# Fitting an antibody to a lysine-rich surface

Lysine and arginine pose an awkward problem for a binder. Their charged tips attract acidic partners but are also comfortable in water, while their long hydrocarbon stems can rest against nonpolar groups. The site considered here, on the antibiotic biosynthesis monooxygenase from Erysipelothrix, presented several of them across a helix, a loop and neighboring strands.

Target sequence: MLHKYKEIKRFEVTKDYSQIHMTNFMENSIVKGLPGFESIEMGLNSSNPDYDLVVISFTWESKEAFMNFKKSDAHLQSHKKRTPNPKILKYSATHFEVTDEWSQ

Starting antibody Fv: VH: QVQLVESGGGVVRPGRSLRLSCAASGFTFSSFWMNWVRQAPGKGLEWVAYIKQNSSEKYYRDSVKGRFTISRDDSKNTLYLQMNSLRTEDTAVYYCARDVVGYDKNDNDQLETDVWGLGTTVTVSS VL: DIVMTQSPLSLSVTPGEPASISCRSSQSLLEDEDIIFLDWYLQKPGHSPQLLIYLVSKRASGVPDRFSGSGSGTEYTLKISRVEAEDVGVYYCMQDSYLPTTFGQGTKLEIK

Backbone model:
């Protein structure tokens, strides 16, 4: 049985940047239509007075589909020769296999 | 055999122009990003400019921006560097280099061998 | 621009002994996914540079396993477990995670 695989990206951005970041990320994402990619979700928490928190969640059919994307030339090329963005204050990511879920 | 061959270097006075060429063979030139890297006499390596596939993006180091133009002709497998308003600090060996690409599509952890030319010498002096 | 600082700038090594070269970036190269475009090149005397290590720690095709790379954040290291005569030249680290692409100033390795 294949378990779904998720990646969560967290961005702390300056207060004037959260909507721009979310729009740009969705427009520039290369995952749409890739084998085994299921969905993107985005969330915003603006309660901190010093920054906004943007959270982006990706869901993949399997760890294999996720790893195939991570190894691809397109993914590697998308991470090189970047321009530093001072509006992004902090960034972190995590990924995990979904082993249990419950819903109504 | 994968090969890059630079030409067009020479000795010129400040303020003059030169055009460097880099002839590529043995690989699908149009599929790769390409770079110019230079090395002043007795100094280290310094990246100059790069160009993506289909000339979709070009970027320059600040000290050459506005004076140098990188371009490519994929039908001739040739990379170019037009150098205008040359200064003495532009004196260097200029290398053409194929950009390094990550994993191949067959899931090997091996990178394709990078490719650099032998360089062409530009000397800017009075 | 990200400044890449190498240490030492030269070293003289007895054949068969280990060597270590460090490279420090002026800001972290770490982003998402732990993908760091930090490469090491060797320029042998009279030759153009050749790739040794890419993505911090992966050996390029044909590079002997006595070469290894490691590091993260702002600190990176190239190690040669046993130096051979053919290893003479200038070693450069290079970062390509951020524009502009920048090189370290070079480390000259000589045989004692």
């Amino acid at each position: 049985m294949l378990h779904k695989y998720k990646e969560i990206k967290r961005f702390e951005v300056t207060k004037d940047y959260s909507q721009i970041h979310m729009t740009n990320f969705m427009e520039n994402s290369i995952v749409k239509g890739l084998p085994g990619f299921e969905s993107i979700e985005m969330g915003l928490n603006s309660s901190n007075p010093d920054y906004d928190l943007v959270v982006i969640s990706f869901t993949w059919e399997s760890k294999e589909a996720f790893m195939n994307f991570k190894k691809s030339d397109a993914h590697l090329q998308s991470h090189k020769k970047r321009t530093p963005n001072p509006k992004i204050l902090k960034y972190s990511a995590t990924h995990f296999e979904v082993t249990d879920e419950w819903s109504q | 055999q994968v090969q890059l061959v630079e030409s067009g270097g020479g000795v010129v006075r400040p303020g003059r122009s030169l055009r460097l060429s880099c002839a590529a063979s043995g690989f699908t030139f149009s599929s790769f990003w390409m770079n110019w890297v230079r090395q002043a006499p007795g100094k280290g390596l310094e990246w100059v400019a790069y160009i993506k596939q289909n000339s979709s993006e070009k970027y320059y180091r600040d000290s050459v921006k506005g004076r140098f133009t990188i371009s490519r002709d994929d039908s001739k497998n040739t990379l170019y560097l037009q150098m205008n308003s040359l200064r003495t600090e532009d004196t260097a060996v200029y290398y053409c280099a194929r950009d390094v690409v990550g994993y191949d599509k067959n899931d090997n952890d091996q990178l394709e061998t990078d490719v650099w030319g032998l360089g062409t010498t530009v000397t800017v002096s009075s | 621009d990200i400044v890449m600082t190498q240490s030492p700038l030269s070293l003289s090594v007895t054949p068969g002994e280990p060597a270590s070269i460090s490279c420090r970036s002026s800001q972290s190269l770490l982003e998402d996914e732990d993908i760091i475009f930090l490469d090491w090149y060797l320029q042998k005397p009279g030759h153009s540079p050749q790739l040794l290590i890419y993505l911090v720690s992966k050996r390029a095709s044909g590079v002997p396993d006595r070469f290894s790379g490691s590091g993260s954040g702002t600190e990176y290291t190239l190690k040669i477990s046993r130096v051979e005569a053919e290893d003479v030249g200038v070693y450069y680290c290079m970062q390509d995670s951020y524009l502009p692409t920048t090189f370290g100033q070079g480390t000259k390795l000589e045989i004692k």

Every structure and binding outcome below was inferred by computation, and none was measured. Residues are numbered sequentially along each chain, without an antibody numbering scheme. Binder residues carry VH or VL, and unprefixed residues belong to the target. Each variant was built from the best design so far, the incumbent, and compared with it.

## The light-chain loops

VL E33D shortened a CDR-L1 glutamate that lay against Lys70 and formed a salt bridge with it, close to the like charge of Glu7. Predicted target engagement was comparable to that of the starting design, which stayed the incumbent. The aspartate lost Lys70 and remained near Glu7, suggesting that the bridge contributed little in this setting.

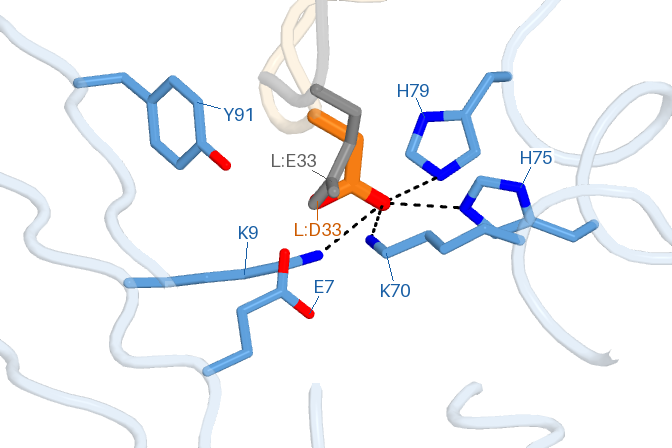
VL E33D near Glu7, Lys9 and Lys70, with the old side chain gray, the new one orange and target residues blue. Dashes in these pictures mark polar contacts in a single prediction; only those that persist from model to model count as bonds in the text.

VL Y98F removed the hydroxyl from a CDR-L3 tyrosine that rested on Arg82 and Pro84. The change seemed to enhance predicted affinity greatly and was carried forward. Phenylalanine kept both contacts, while VL Glu31 gained a hydrogen bond to the Asn85 backbone and packing against Asn85 and Ile88. Some contacts disappeared, including the salt bridge from VH Asp107 to Lys71. A less polar ring may have settled more easily against the loop, although its own contacts did not explain so large a gain.

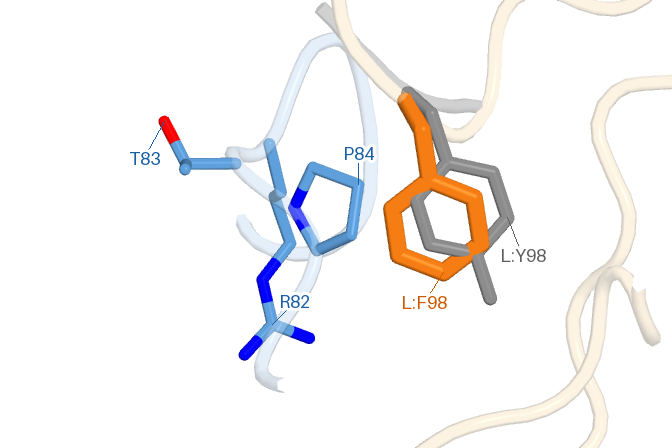
VL Y98F beside Arg82, Thr83 and Pro84.

## Along the loop from Lys80 to Ile88

VH W33E put an acid in place of a CDR-H1 tryptophan that lay against Lys80 and Lys81. Computed binding strength seemed lower than for the incumbent. The glutamate formed a salt bridge with Lys80, but the ring's packing was gone, and VL Asp96 lost its hold on that lysine. The new charge pair apparently displaced an existing one at the cost of a useful aromatic surface.

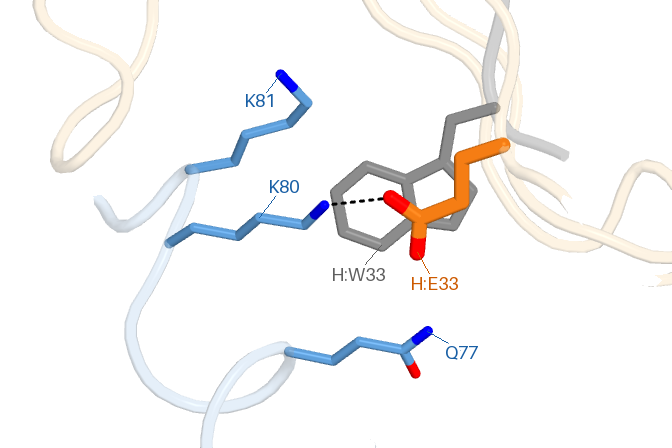
VH W33E with Gln77, Lys80 and Lys81.

VL E31M replaced the glutamate that hydrogen-bonded to the Asn85 backbone and touched Asn85 and Ile88. Following this change, the modelled complex was far less stable. Methionine only grazed Arg82, Asn85 and Tyr91, and the hydrogen bonds from VL Asp32 to His79 and VL Glu33 to His75 also vanished. The carboxylate had probably anchored this whole stretch of CDR-L1.

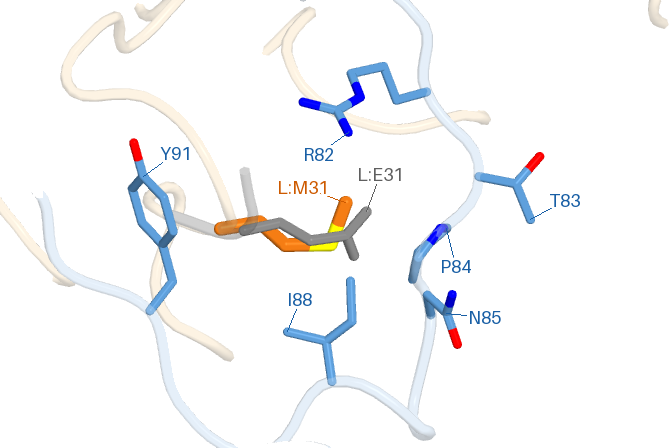
VL E31M near Arg82, Asn85, Ile88 and Tyr91.

VH D99F exchanged a CDR-H3 aspartate, salt-bridged to Lys80 and Lys81, for an aromatic ring. Predicted binding was preserved, and the incumbent stayed. Phenylalanine made only glancing contact with the lysines. The bridges may have earned little more than it cost to pull their charges out of water.

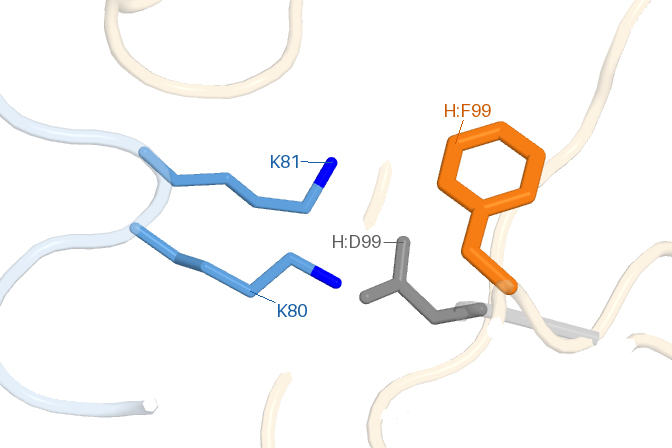
VH D99F beside Lys80 and Lys81.

VL T101D placed a charge where threonine had hydrogen-bonded to Lys81. The predicted effect was reduced target engagement relative to the incumbent. Aspartate did form a salt bridge with Lys81, but that lysine already had VL Asp96 and VH Asp99 as partners. Crowding in another acid plausibly cost more than it returned.

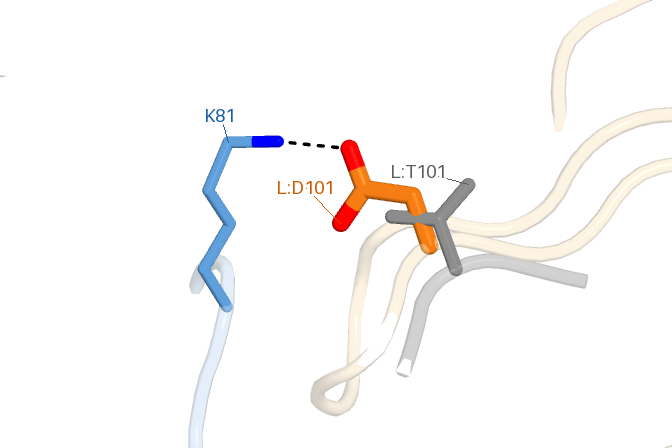
VL T101D next to Lys81.

## CDR-L1 between helix and strands

VL E33D was tried again, now alongside VL Phe98. Here the glutamate formed salt bridges with Lys9 and Lys70, hydrogen-bonded to His75 and touched His75 and His79, still near Glu7. The change seemed to enhance predicted affinity, and this variant became the incumbent. Aspartate kept everything except the packing on His75. A shorter chain may have held the same partners with less flexibility to give up, an advantage apparently unavailable in the starting design's arrangement.

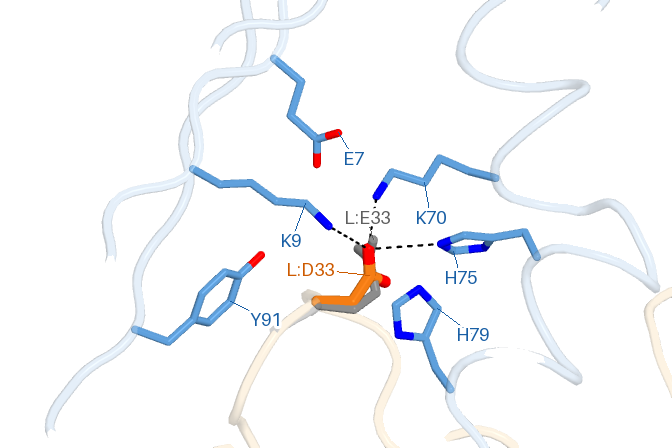
VL E33D among Glu7, Lys9, Lys70, His75 and His79.

VL D34R reversed the charge of an aspartate that sat near Glu7. Predicted binding strength was far lower than for the incumbent. Although arginine might have paired with Glu7, the antibody could not be placed reliably on the target, leaving no contacts to interpret. A bulky cation may have disturbed an acidic loop facing a mostly basic surface.

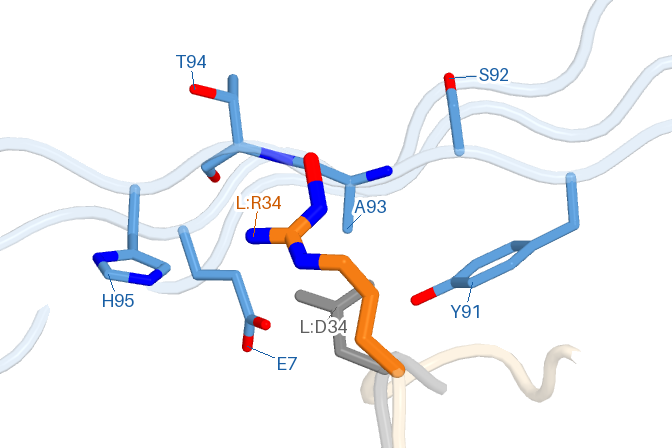
VL D34R with Glu7, Tyr91, Ala93 and His95.

VL F37R substituted arginine for a phenylalanine nestled against Leu76, His79 and Lys80. Afterward, the complex was predicted to be far less stable. No dependable bound arrangement emerged, so the explanation is tentative: the change removed a flat nonpolar surface and brought positive charge toward Lys80.

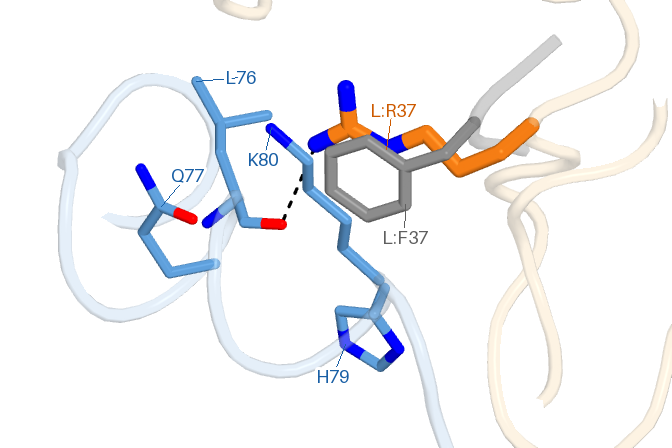
VL F37R with Leu76, Gln77, His79 and Lys80.

## The heavy-chain loops and the Lys9–Lys70 patch

VH E112G removed the side chain of a CDR-H3 glutamate that had no persistent contact with the target. Computed binding improved, and the change was kept. Glycine merely brushed Lys80, but VH Val101 now lay against Gln77 and Lys80, and VH Leu111 against Leu76. The bridge from VH Asp99 to Lys81 and the backbone hydrogen bond from VH Val100 to Lys80 were lost. Added flexibility, or the removal of an acid, probably let the loop trade polar contacts for nonpolar packing.

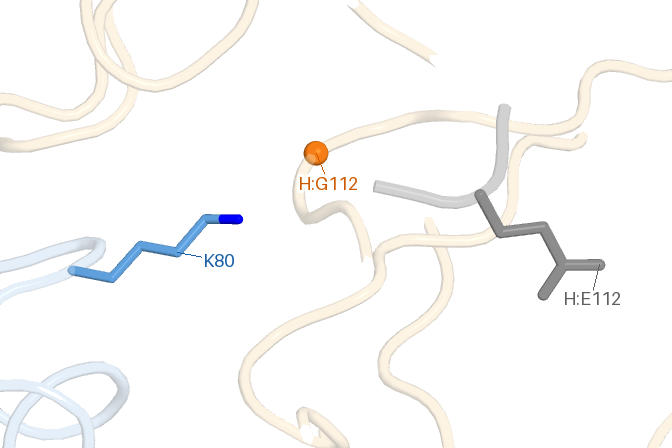
VH E112G near Lys80, with the old binder laid onto the new pose.

VL D33Q put a longer, neutral amide in place of the aspartate near Glu7 that engaged Lys9, Lys70, His75 and His79. Modelled target engagement fell far below the incumbent's. Glutamine touched His79 and hydrogen-bonded to its backbone, but the position's salt bridges were gone. VL Asp32 also lost its hydrogen bonds to Lys9 and His79, and VL Ile35 left Leu76. Although VL Asp34 picked up Lys70, the missing charge seemed important for aligning the loop.

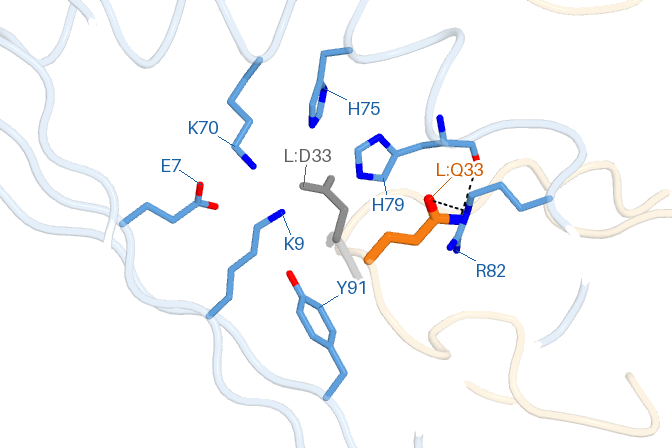
VL D33Q among Lys9, Lys70, His75 and His79.

VH Y50E replaced a CDR-H2 tyrosine that leaned on Lys81. The change seemed to leave predicted affinity intact and was not adopted. Glutamate kept the packing and added a salt bridge, while VH Tyr59 gained contact with Lys81 and VH Trp33 lost it. These gains and losses presumably cancelled.

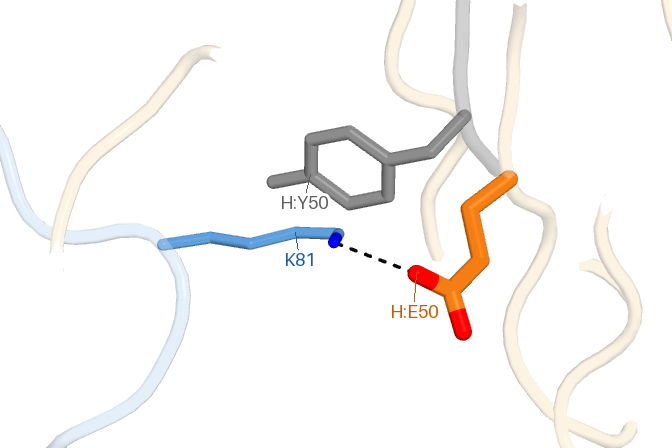
VH Y50E next to Lys81.

## Across CDR-L3 and CDR-L1

VL D96W introduced a large ring where aspartate had packed against Lys80 and Lys81, formed salt bridges with both and shared a backbone hydrogen bond with Lys81. Computed binding strength seemed far lower than for the incumbent. Tryptophan retained the packing and backbone bond but could not pair with either charge. VH Asp99 also lost Lys80, and VH Val101 lost Gln77. Both lost charge and added bulk probably contributed.

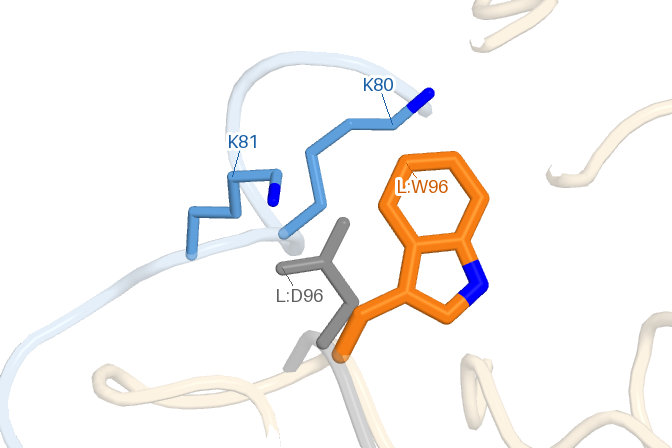
VL D96W beside Lys80 and Lys81.

VL F37A cut the ring touching Leu76, His79 and Lys80 back to a methyl group. Following this change, the predicted complex was much less stable. Alanine scarcely reached His79 and Lys80. Despite some new contacts elsewhere, VH Trp33 slipped off Lys80 and VL Asp32 lost its bond to His79. Since alanine added no charge, loss of the ring was the simplest explanation covering both substitutions here.

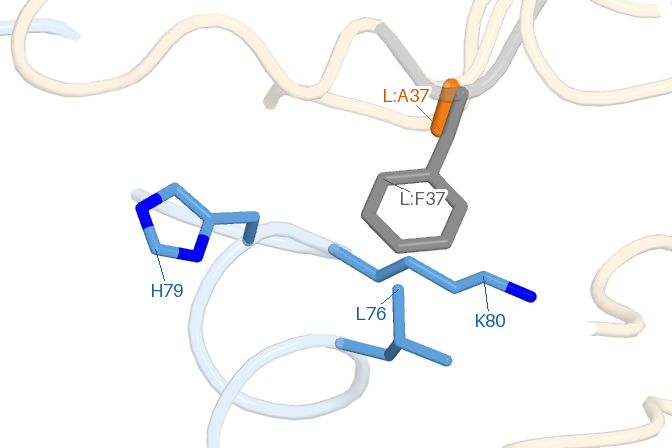
VL F37A with Leu76, His79 and Lys80.

VL D33L swapped the aspartate bridging Lys9 and Lys70, and contacting His75 and His79, for a similarly branched hydrocarbon. Predicted binding was severely impaired. Leucine rested on His95 instead, VL Asp32 moved toward Lys70 and Glu7, and VL Glu31 lost Asn85 and Ile88. As with glutamine, removing the acid appeared to unseat CDR-L1.

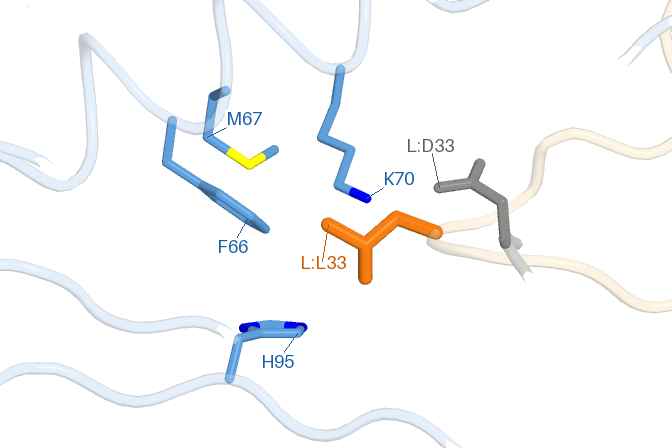
VL D33L with Phe66, Met67, Lys70 and His95, the old binder laid onto the new pose.

VL L99D put an acid in place of a leucine that touched Lys81 and shared a backbone hydrogen bond with Arg82. Expected target engagement was comparable to the incumbent's, and leucine was retained. Aspartate preserved both interactions, and a backbone hydrogen bond appeared between VH Tyr103 and Asp73. This position likely worked mainly through its backbone.

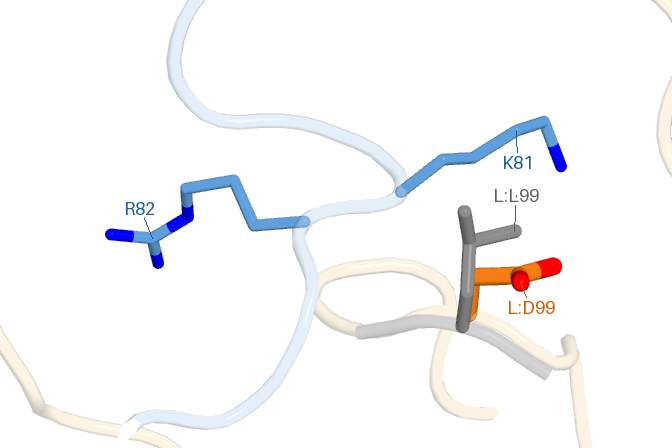
VL L99D beside Lys81 and Arg82.

## What this target wants from a binder

The best design of the series combined VL Y98F, VL E33D and VH E112G. Its predicted binding ranked far above that of the start, and its interface was modelled with confidence.

Final sequence: VH: QVQLVESGGGVVRPGRSLRLSCAASGFTFSSFWMNWVRQAPGKGLEWVAYIKQNSSEKYYRDSVKGRFTISRDDSKNTLYLQMNSLRTEDTAVYYCARDVVGYDKNDNDQLGTDVWGLGTTVTVSS VL: DIVMTQSPLSLSVTPGEPASISCRSSQSLLEDDDIIFLDWYLQKPGHSPQLLIYLVSKRASGVPDRFSGSGSGTEYTLKISRVEAEDVGVYYCMQDSFLPTTFGQGTKLEIK

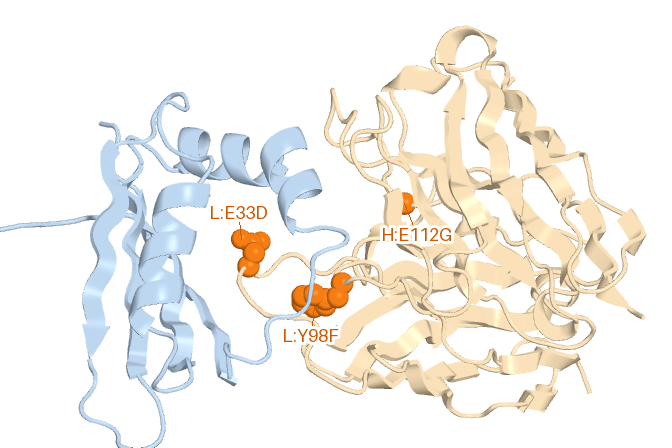
The whole final complex, with the target pale blue, the binder pale orange and side chains that differ from the start as orange spheres.

The predictions favored acids at particular places: VL Glu31 at the Asn85 backbone, VL Asp96 against Lys80 and Lys81, and VL Asp33 reaching Lys9 and Lys70. At that last position, aspartate outranked glutamate only once VL Phe98 was present. They also favored aromatic surfaces, with VL Phe37 against Leu76 and His79, VL Phe98 against Arg82 and Pro84, and VH Trp33 along the lysine pair. Glycine at VH 112 seemed to help indirectly, by letting CDR-H3 pack against the helix.

VH 50, VH 99 and VL 99 each tolerated the substitution tried. The changes to avoid, by these predictions, were neutralizing the anchoring acids, removing the rings at VL 37 or VH 33, and putting arginine at VL 34 or VL 37. Extra acids around Lys80 and Lys81 brought either no gain or a loss, and neutral threonine was preferred to aspartate at VL 101. Even on this basic surface, where a negative charge sat appeared to matter more than how much of it the binder carried.